Student: The target is a bacterial DUF2493 domain-containing protein, possibly just one domain of it, and the binder is a nanobody.

Target sequence: MRILITGATTWHDDEAIRRELSKLGRAGTVVTGDTPGIDALAISVARELGFEVVPMKKNRADYRAFPGEGWKGLNVRMLETGVDLVLAFHADFDTPGCARGTRHAVELAQSAGIEVRVCRS

Starting nanobody: EVQLVESGGGLVQPGRSLTLSCAASGFTERGYLSGWYRQAPGKQRELVAAIIGRLTEYADSVKGRFTISRDNAKNSIYLQMNSLRPEDTALYYCAAFDVSPDDDEYWGQGTQVTVSS

The two are predicted to dock like this:
Amino acid sequence: MRILITGATTWHDDEAIRRELSKLGRAGTVVTGDTPGIDALAISVARELGFEVVPMKKNRADYRAFPGEGWKGLNVRMLETGVDLVLAFHADFDTPGCARGTRHAVELAQSAGIEVRVCRS
Amino acid sequence: EVQLVESGGGLVQPGRSLTLSCAASGFTERGYLSGWYRQAPGKQRELVAAIIGRLTEYADSVKGRFTISRDNAKNSIYLQMNSLRPEDTALYYCAAFDVSPDDDEYWGQGTQVTVSS
């Protein structure tokens, strides 16, 4: 099972991440981006729980394909690795003008038929 | 070597539709991010739509009007453009990007779309 973890760069609640990963009942592979907050916490918690972790970074192709918005390219590439589930952690997910990167990943996943779970708290 | 050839451009009236095609050849691997880009005179080239696998992305200005698709059997990428507006007038390019660290990118020569009454 391959899980994308995404969310707020200000996310500090490692217990929320632990809780959601523990619900899966077995280890698998966690894909993350390269930002502070959610990605850094997810790497730490996932390794603690015995998941394989695949951190990914924006690359030149992302910026060339999405000028000025390389973060969109990273989201696309993370999902294209064969993600089965997206776990999104963002307190402001429902706030207009907030959670731009997280919402992009969630909406892409939903359009591709990938299960999504959003944790606001 | 990947080669990309666009076709289907032309002069159309506002509100009409047009389909652009991009024939790709020289594929040696799967997994290219492909897309349509456009450049109007005096402006920077901008993304119109991109596709990789089942995932698609659109510029806000074209959402709901344009649709990108891919036919792997024909090695072709399409852009269906509906409800065309004068501001869609531009030279349209097909591009493909290898998502590996080698940063390979390929561009067609472009096809002109002109939306005018």

Where do they meet?

Tutor: On a mostly helical surface of the target, where hydrophobic A65, F66, V76 and L79 lie among charged R60, R64, K72, R77 and E80. Numbering runs sequentially along each chain, without an antibody scheme. All structures and outcomes here are computed predictions, with no binding measurements behind them.

Student: Round 1 makes the substitution F97M in the binder's CDR3 loop, where the phenylalanine rests against target R64 and A65. What happens?

Tutor: It comes out behind the starting design in the prediction. The variant has no reliable placement on the target, so its contacts are unknown. A flexible methionine may replace a flat ring poorly.

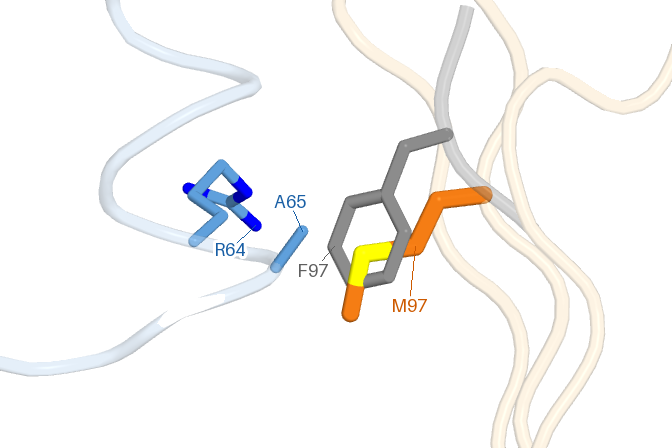
Binder substitution F97M, with the old side chain gray, the new one orange, and target R64 and A65 blue. Throughout, dashed lines are the polar contacts of just the one model drawn; the text counts only contacts that most of the models share.

Student: Round 2 pairs R54F in CDR2 with V99E in CDR3. The arginine hydrogen-bonds to the backbone of target A112, and the valine touches target R77.

Tutor: Predicted affinity decreases, and the binding geometry is uncertain. Phenylalanine cannot make that side-chain hydrogen bond, and glutamate puts charge at a nonpolar contact, but either substitution could be responsible.

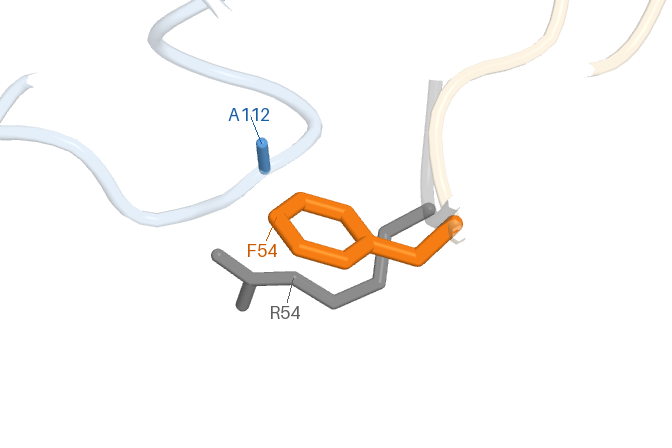
Binder substitution R54F beside target A112.

Student: Round 3 tries F97D, exchanging the ring against target R64 and A65 for an acid.

Tutor: That comes out behind in the prediction, without a dependable pose. Aspartate could in principle pair with arginine, but that probably cannot make up for the ring's lost surface.

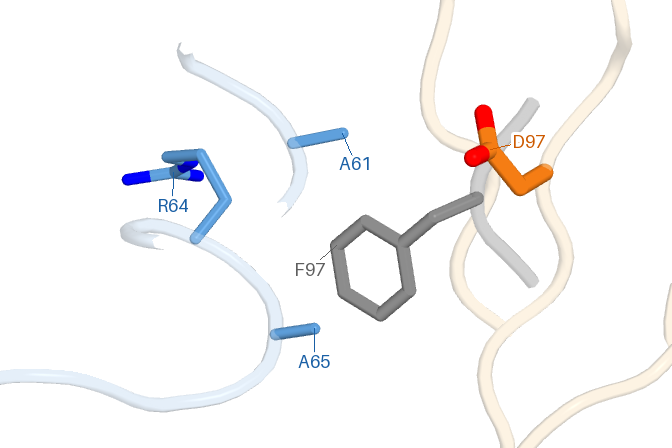
Binder substitution F97D laid onto the earlier design's pose, with target A61, R64 and A65.

Student: What about L55P in round 4? This CDR2 leucine nestles against target V76, L79 and E80.

Tutor: Predicted affinity decreases, and no clear arrangement emerges. Proline has less reach and restricts the backbone, so it may both withdraw from the patch and distort the loop.

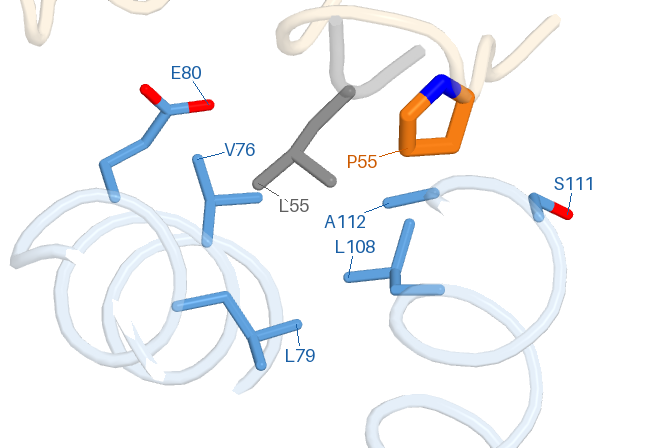
Binder substitution L55P among target V76, L79, E80 and L108.

Student: Round 5 is E57D in CDR2. On the target, the glutamate touches F66, forms a salt bridge with K72 and hydrogen-bonds to H104.

Tutor: It comes out about level in the prediction, so the start remains the running best. Aspartate keeps the contacts with target F66 and H104 but loses the salt bridge, suggesting that the bridge adds little.

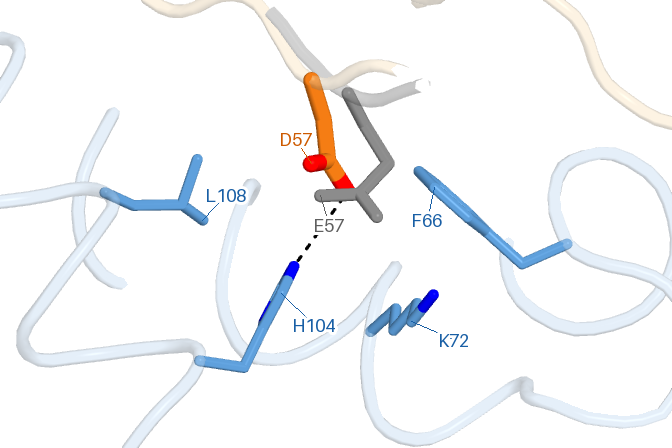
Binder substitution E57D with target F66, K72, H104 and L108.

Student: Round 6 replaces that same glutamate, beside target F66, K72 and H104, through E57W.

Tutor: Here predicted affinity decreases. The complex is too uncertain to read, but a bulky, uncharged ring may fit badly where an acid accepts a hydrogen bond.

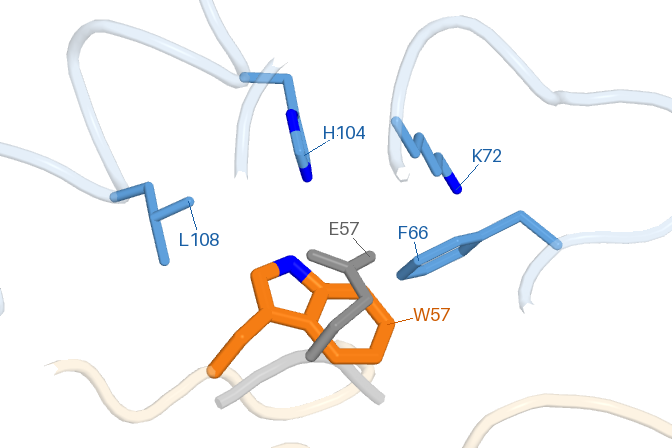
Binder substitution E57W with target F66, K72, H104 and L108.

Student: In round 7, F97Q puts a neutral amide where the ring meets target R64 and A65. How does it fare?

Tutor: It comes out behind in the prediction, with its position on the target unresolved. Glutamine is polar and flexible, and presumably covers this spot less well.

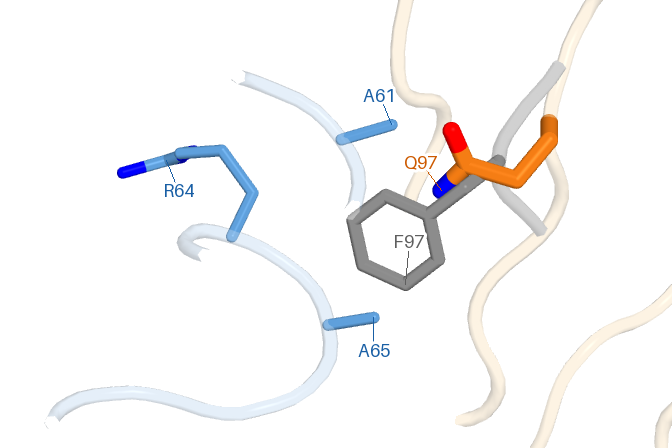
Binder substitution F97Q laid onto the earlier design's pose, near target A61, R64 and A65.

Student: Round 8 is E57Y, again at the acid contacting target F66, K72 and H104.

Tutor: Predicted affinity decreases, leaving no trustworthy contacts to inspect. Tyrosine can hydrogen-bond, so its bulk or lack of charge may be the trouble, as with tryptophan.

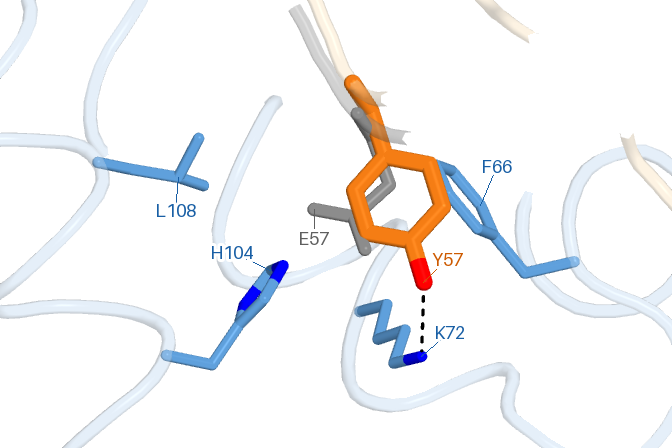
Binder substitution E57Y near target F66, K72, H104 and L108.

Student: Binder A50, in CDR2, only grazes target F66. What does A50L do in round 9?

Tutor: The variant comes out behind in the prediction and cannot be placed with confidence. There may be too little room for leucine.

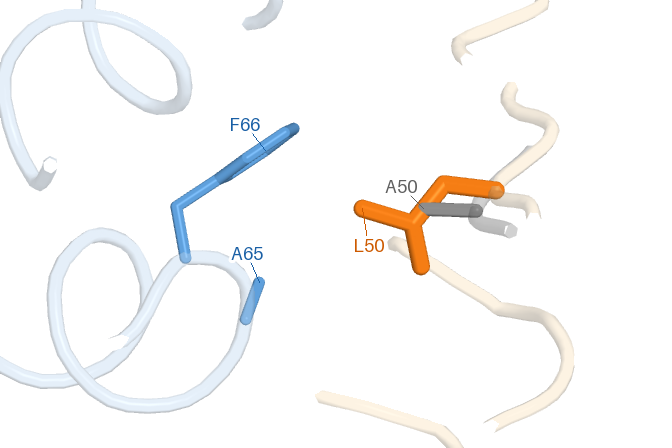
Binder substitution A50L beside target A65 and F66.

Student: Round 10 combines R54W and F97L, changing the hydrogen-bond donor to target A112 and the ring against target R64 and A65.

Tutor: Predicted affinity decreases for the pair, and the pose is doubtful. Tryptophan might not reach as arginine does, or leucine might lack the needed flat face; the effects cannot be separated.

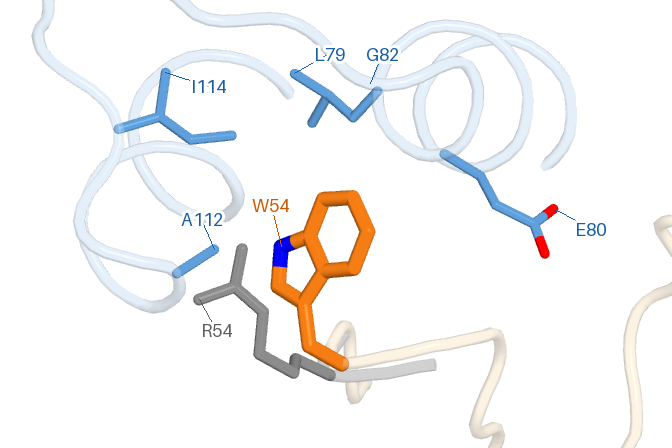
Binder substitution R54W with target L79, E80, A112 and I114.

Student: Round 11 makes R54T alone, at the arginine that bonds to the backbone of target A112.

Tutor: It comes out behind in the prediction. No firm structure supports an explanation, but threonine is probably too short to reach that backbone, and it also gives up the positive charge.

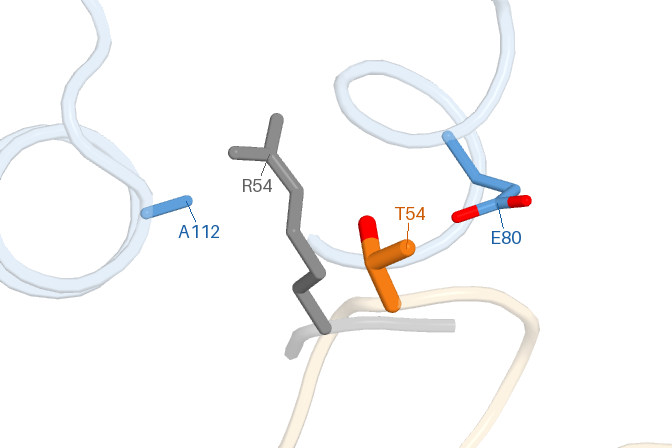
Binder substitution R54T near target E80 and A112.

Student: Binder E105, in CDR3, forms a salt bridge with target R64. What follows from E105Y in round 12?

Tutor: A decrease in predicted affinity, with no settled binding mode. Tyrosine can lie against arginine, but the charge pairing seems to suit this position better.

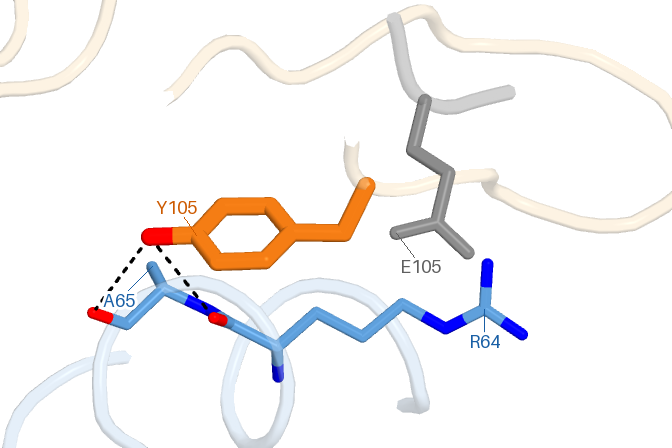
Binder substitution E105Y beside target R64 and A65.

Student: Round 13 joins R54G with F97M. The old residues contact the target at A112 and at R64 and A65, respectively.

Tutor: Together they come out behind in the prediction, and the interface is unclear. F97M is already unfavorable alone, so glycine's share is unknown, though it removes a side-chain hydrogen bond and may loosen the loop.

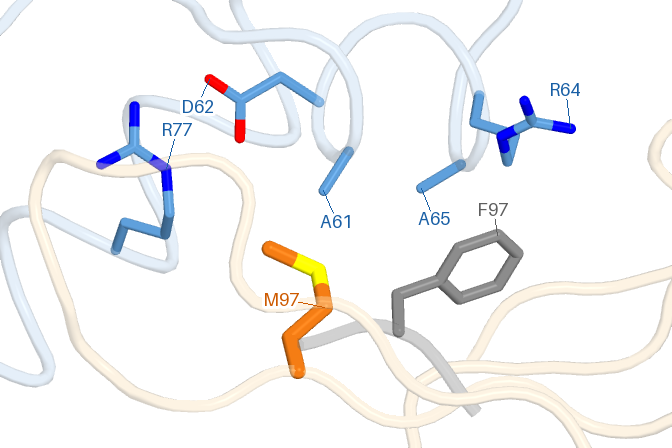
Binder substitution F97M among target A61, D62, R64, A65 and R77.

Student: Round 14 brings I52L and T56N, both in CDR2. The isoleucine lies against target V76 and E80, while the threonine just brushes target L108.

Tutor: This pair comes out ahead in the prediction and becomes the running best. Binder L52 keeps both contacts and adds target R77, while binder N56 still only skims target L108. Leucine's different branching may fit the helix better, but neither substitution is tried alone, so neither gets the credit.

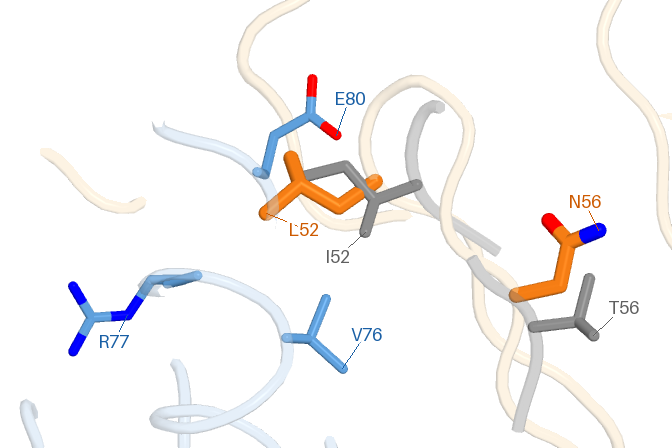
The binder variant carrying I52L and T56N, with target V76, R77 and E80.

Student: On that background, round 15 makes L55I, at the leucine touching target V76, L79 and E80.

Tutor: Predicted affinity increases greatly, making this the running best. Isoleucine holds those contacts and also reaches target L108. Elsewhere, binder R54 gains a hydrogen bond to the backbone of target V83, and binder F97 gains contact with target A61. Branching nearer the backbone may fill the hydrophobic patch better and subtly reseat the nanobody.

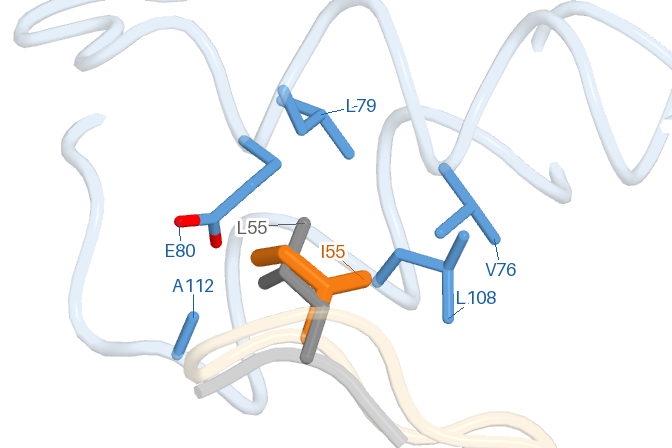
Binder substitution L55I among target V76, L79, E80, L108 and A112.

Student: Round 16 applies E57D to this running best. The glutamate now lies against target F66 and H104, hydrogen-bonds to that histidine and pairs with target K72.

Tutor: It comes out ahead in the prediction and is carried forward. Aspartate gives up the salt bridge, keeps the other contacts and adds target L108. The same substitution is neutral in round 5, so the intervening CDR2 changes probably let the shorter acid sit more snugly.

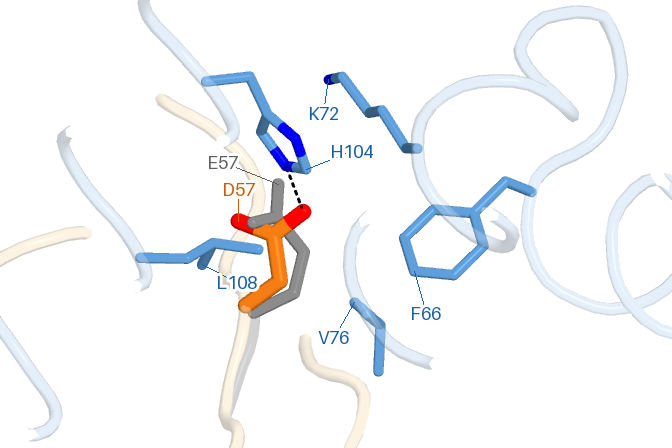
Binder substitution E57D with target F66, K72, V76, H104 and L108.

Student: Round 17 tries A50F, where the alanine now rests against target F66.

Tutor: Predicted affinity decreases sharply, and the running best stands. The new ring touches target F66 and V76, but binder D57 loses its packing against target F66 and H104, and binder D103 loses its salt bridge with target R60. As suspected for leucine, extra bulk here seems to push other contacts apart.

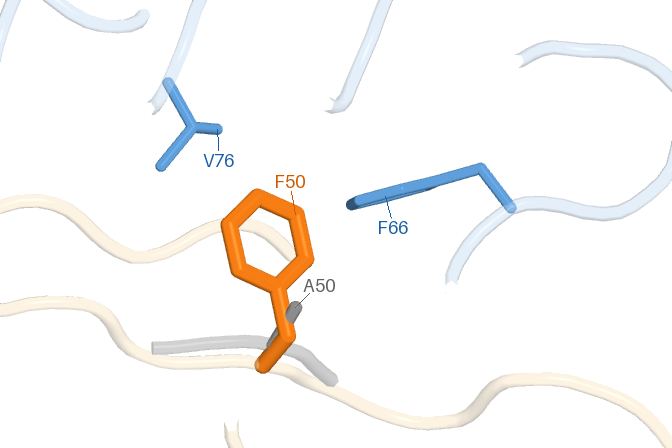
Binder substitution A50F beside target F66 and V76.

Student: Which design is best overall?

Tutor: The one from round 16, carrying I52L, L55I, T56N and E57D. It comes out far ahead of the start in the prediction, with a confidently modelled interface.

Its sequence: EVQLVESGGGLVQPGRSLTLSCAASGFTERGYLSGWYRQAPGKQRELVAAILGRINDYADSVKGRFTISRDNAKNSIYLQMNSLRPEDTALYYCAAFDVSPDDDEYWGQGTQVTVSS

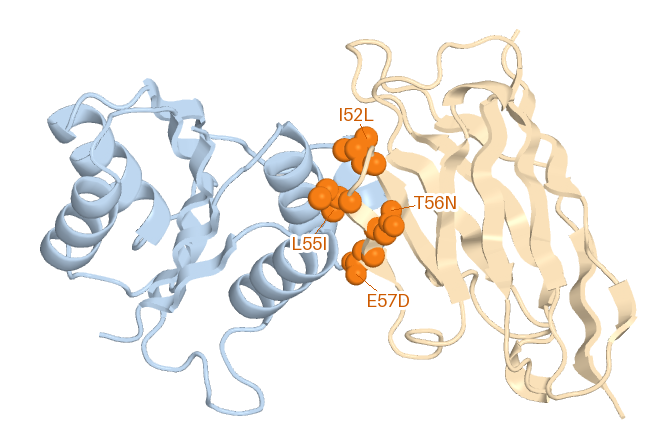
The whole final complex, with the target pale blue, the binder pale orange and side chains that differ from the start as orange spheres.

Student: So what does this target want from a binder?

Tutor: The predictions favor closely fitted aliphatic side chains in CDR2: isoleucine at binder position 55 against target V76, L79, E80 and L108, and leucine at 52 against target V76, R77 and E80, though that leucine is only assessed together with asparagine at 56. They favor arginine at binder position 54, reaching the target backbone, and an acid at 57 for target H104, with aspartate preferred once its neighbors have changed. Target F66 is met by binder L47 and the small A50.

In CDR3, they favor phenylalanine at 97 over target A61, R64 and A65, and glutamate at 105 for target R64. Binder D103 pairs with target R60, binder V99 touches target R77, and binder L33 and Y37 meet target A65, although no round isolates their contributions.

The predictions argue against bulk at binder position 50, proline at 55, aromatics at 57, and giving up the arginine at 54, the ring at 97 or the charge at 105. Small changes in branching and length fare best in these models, and their value can depend on the surrounding residues.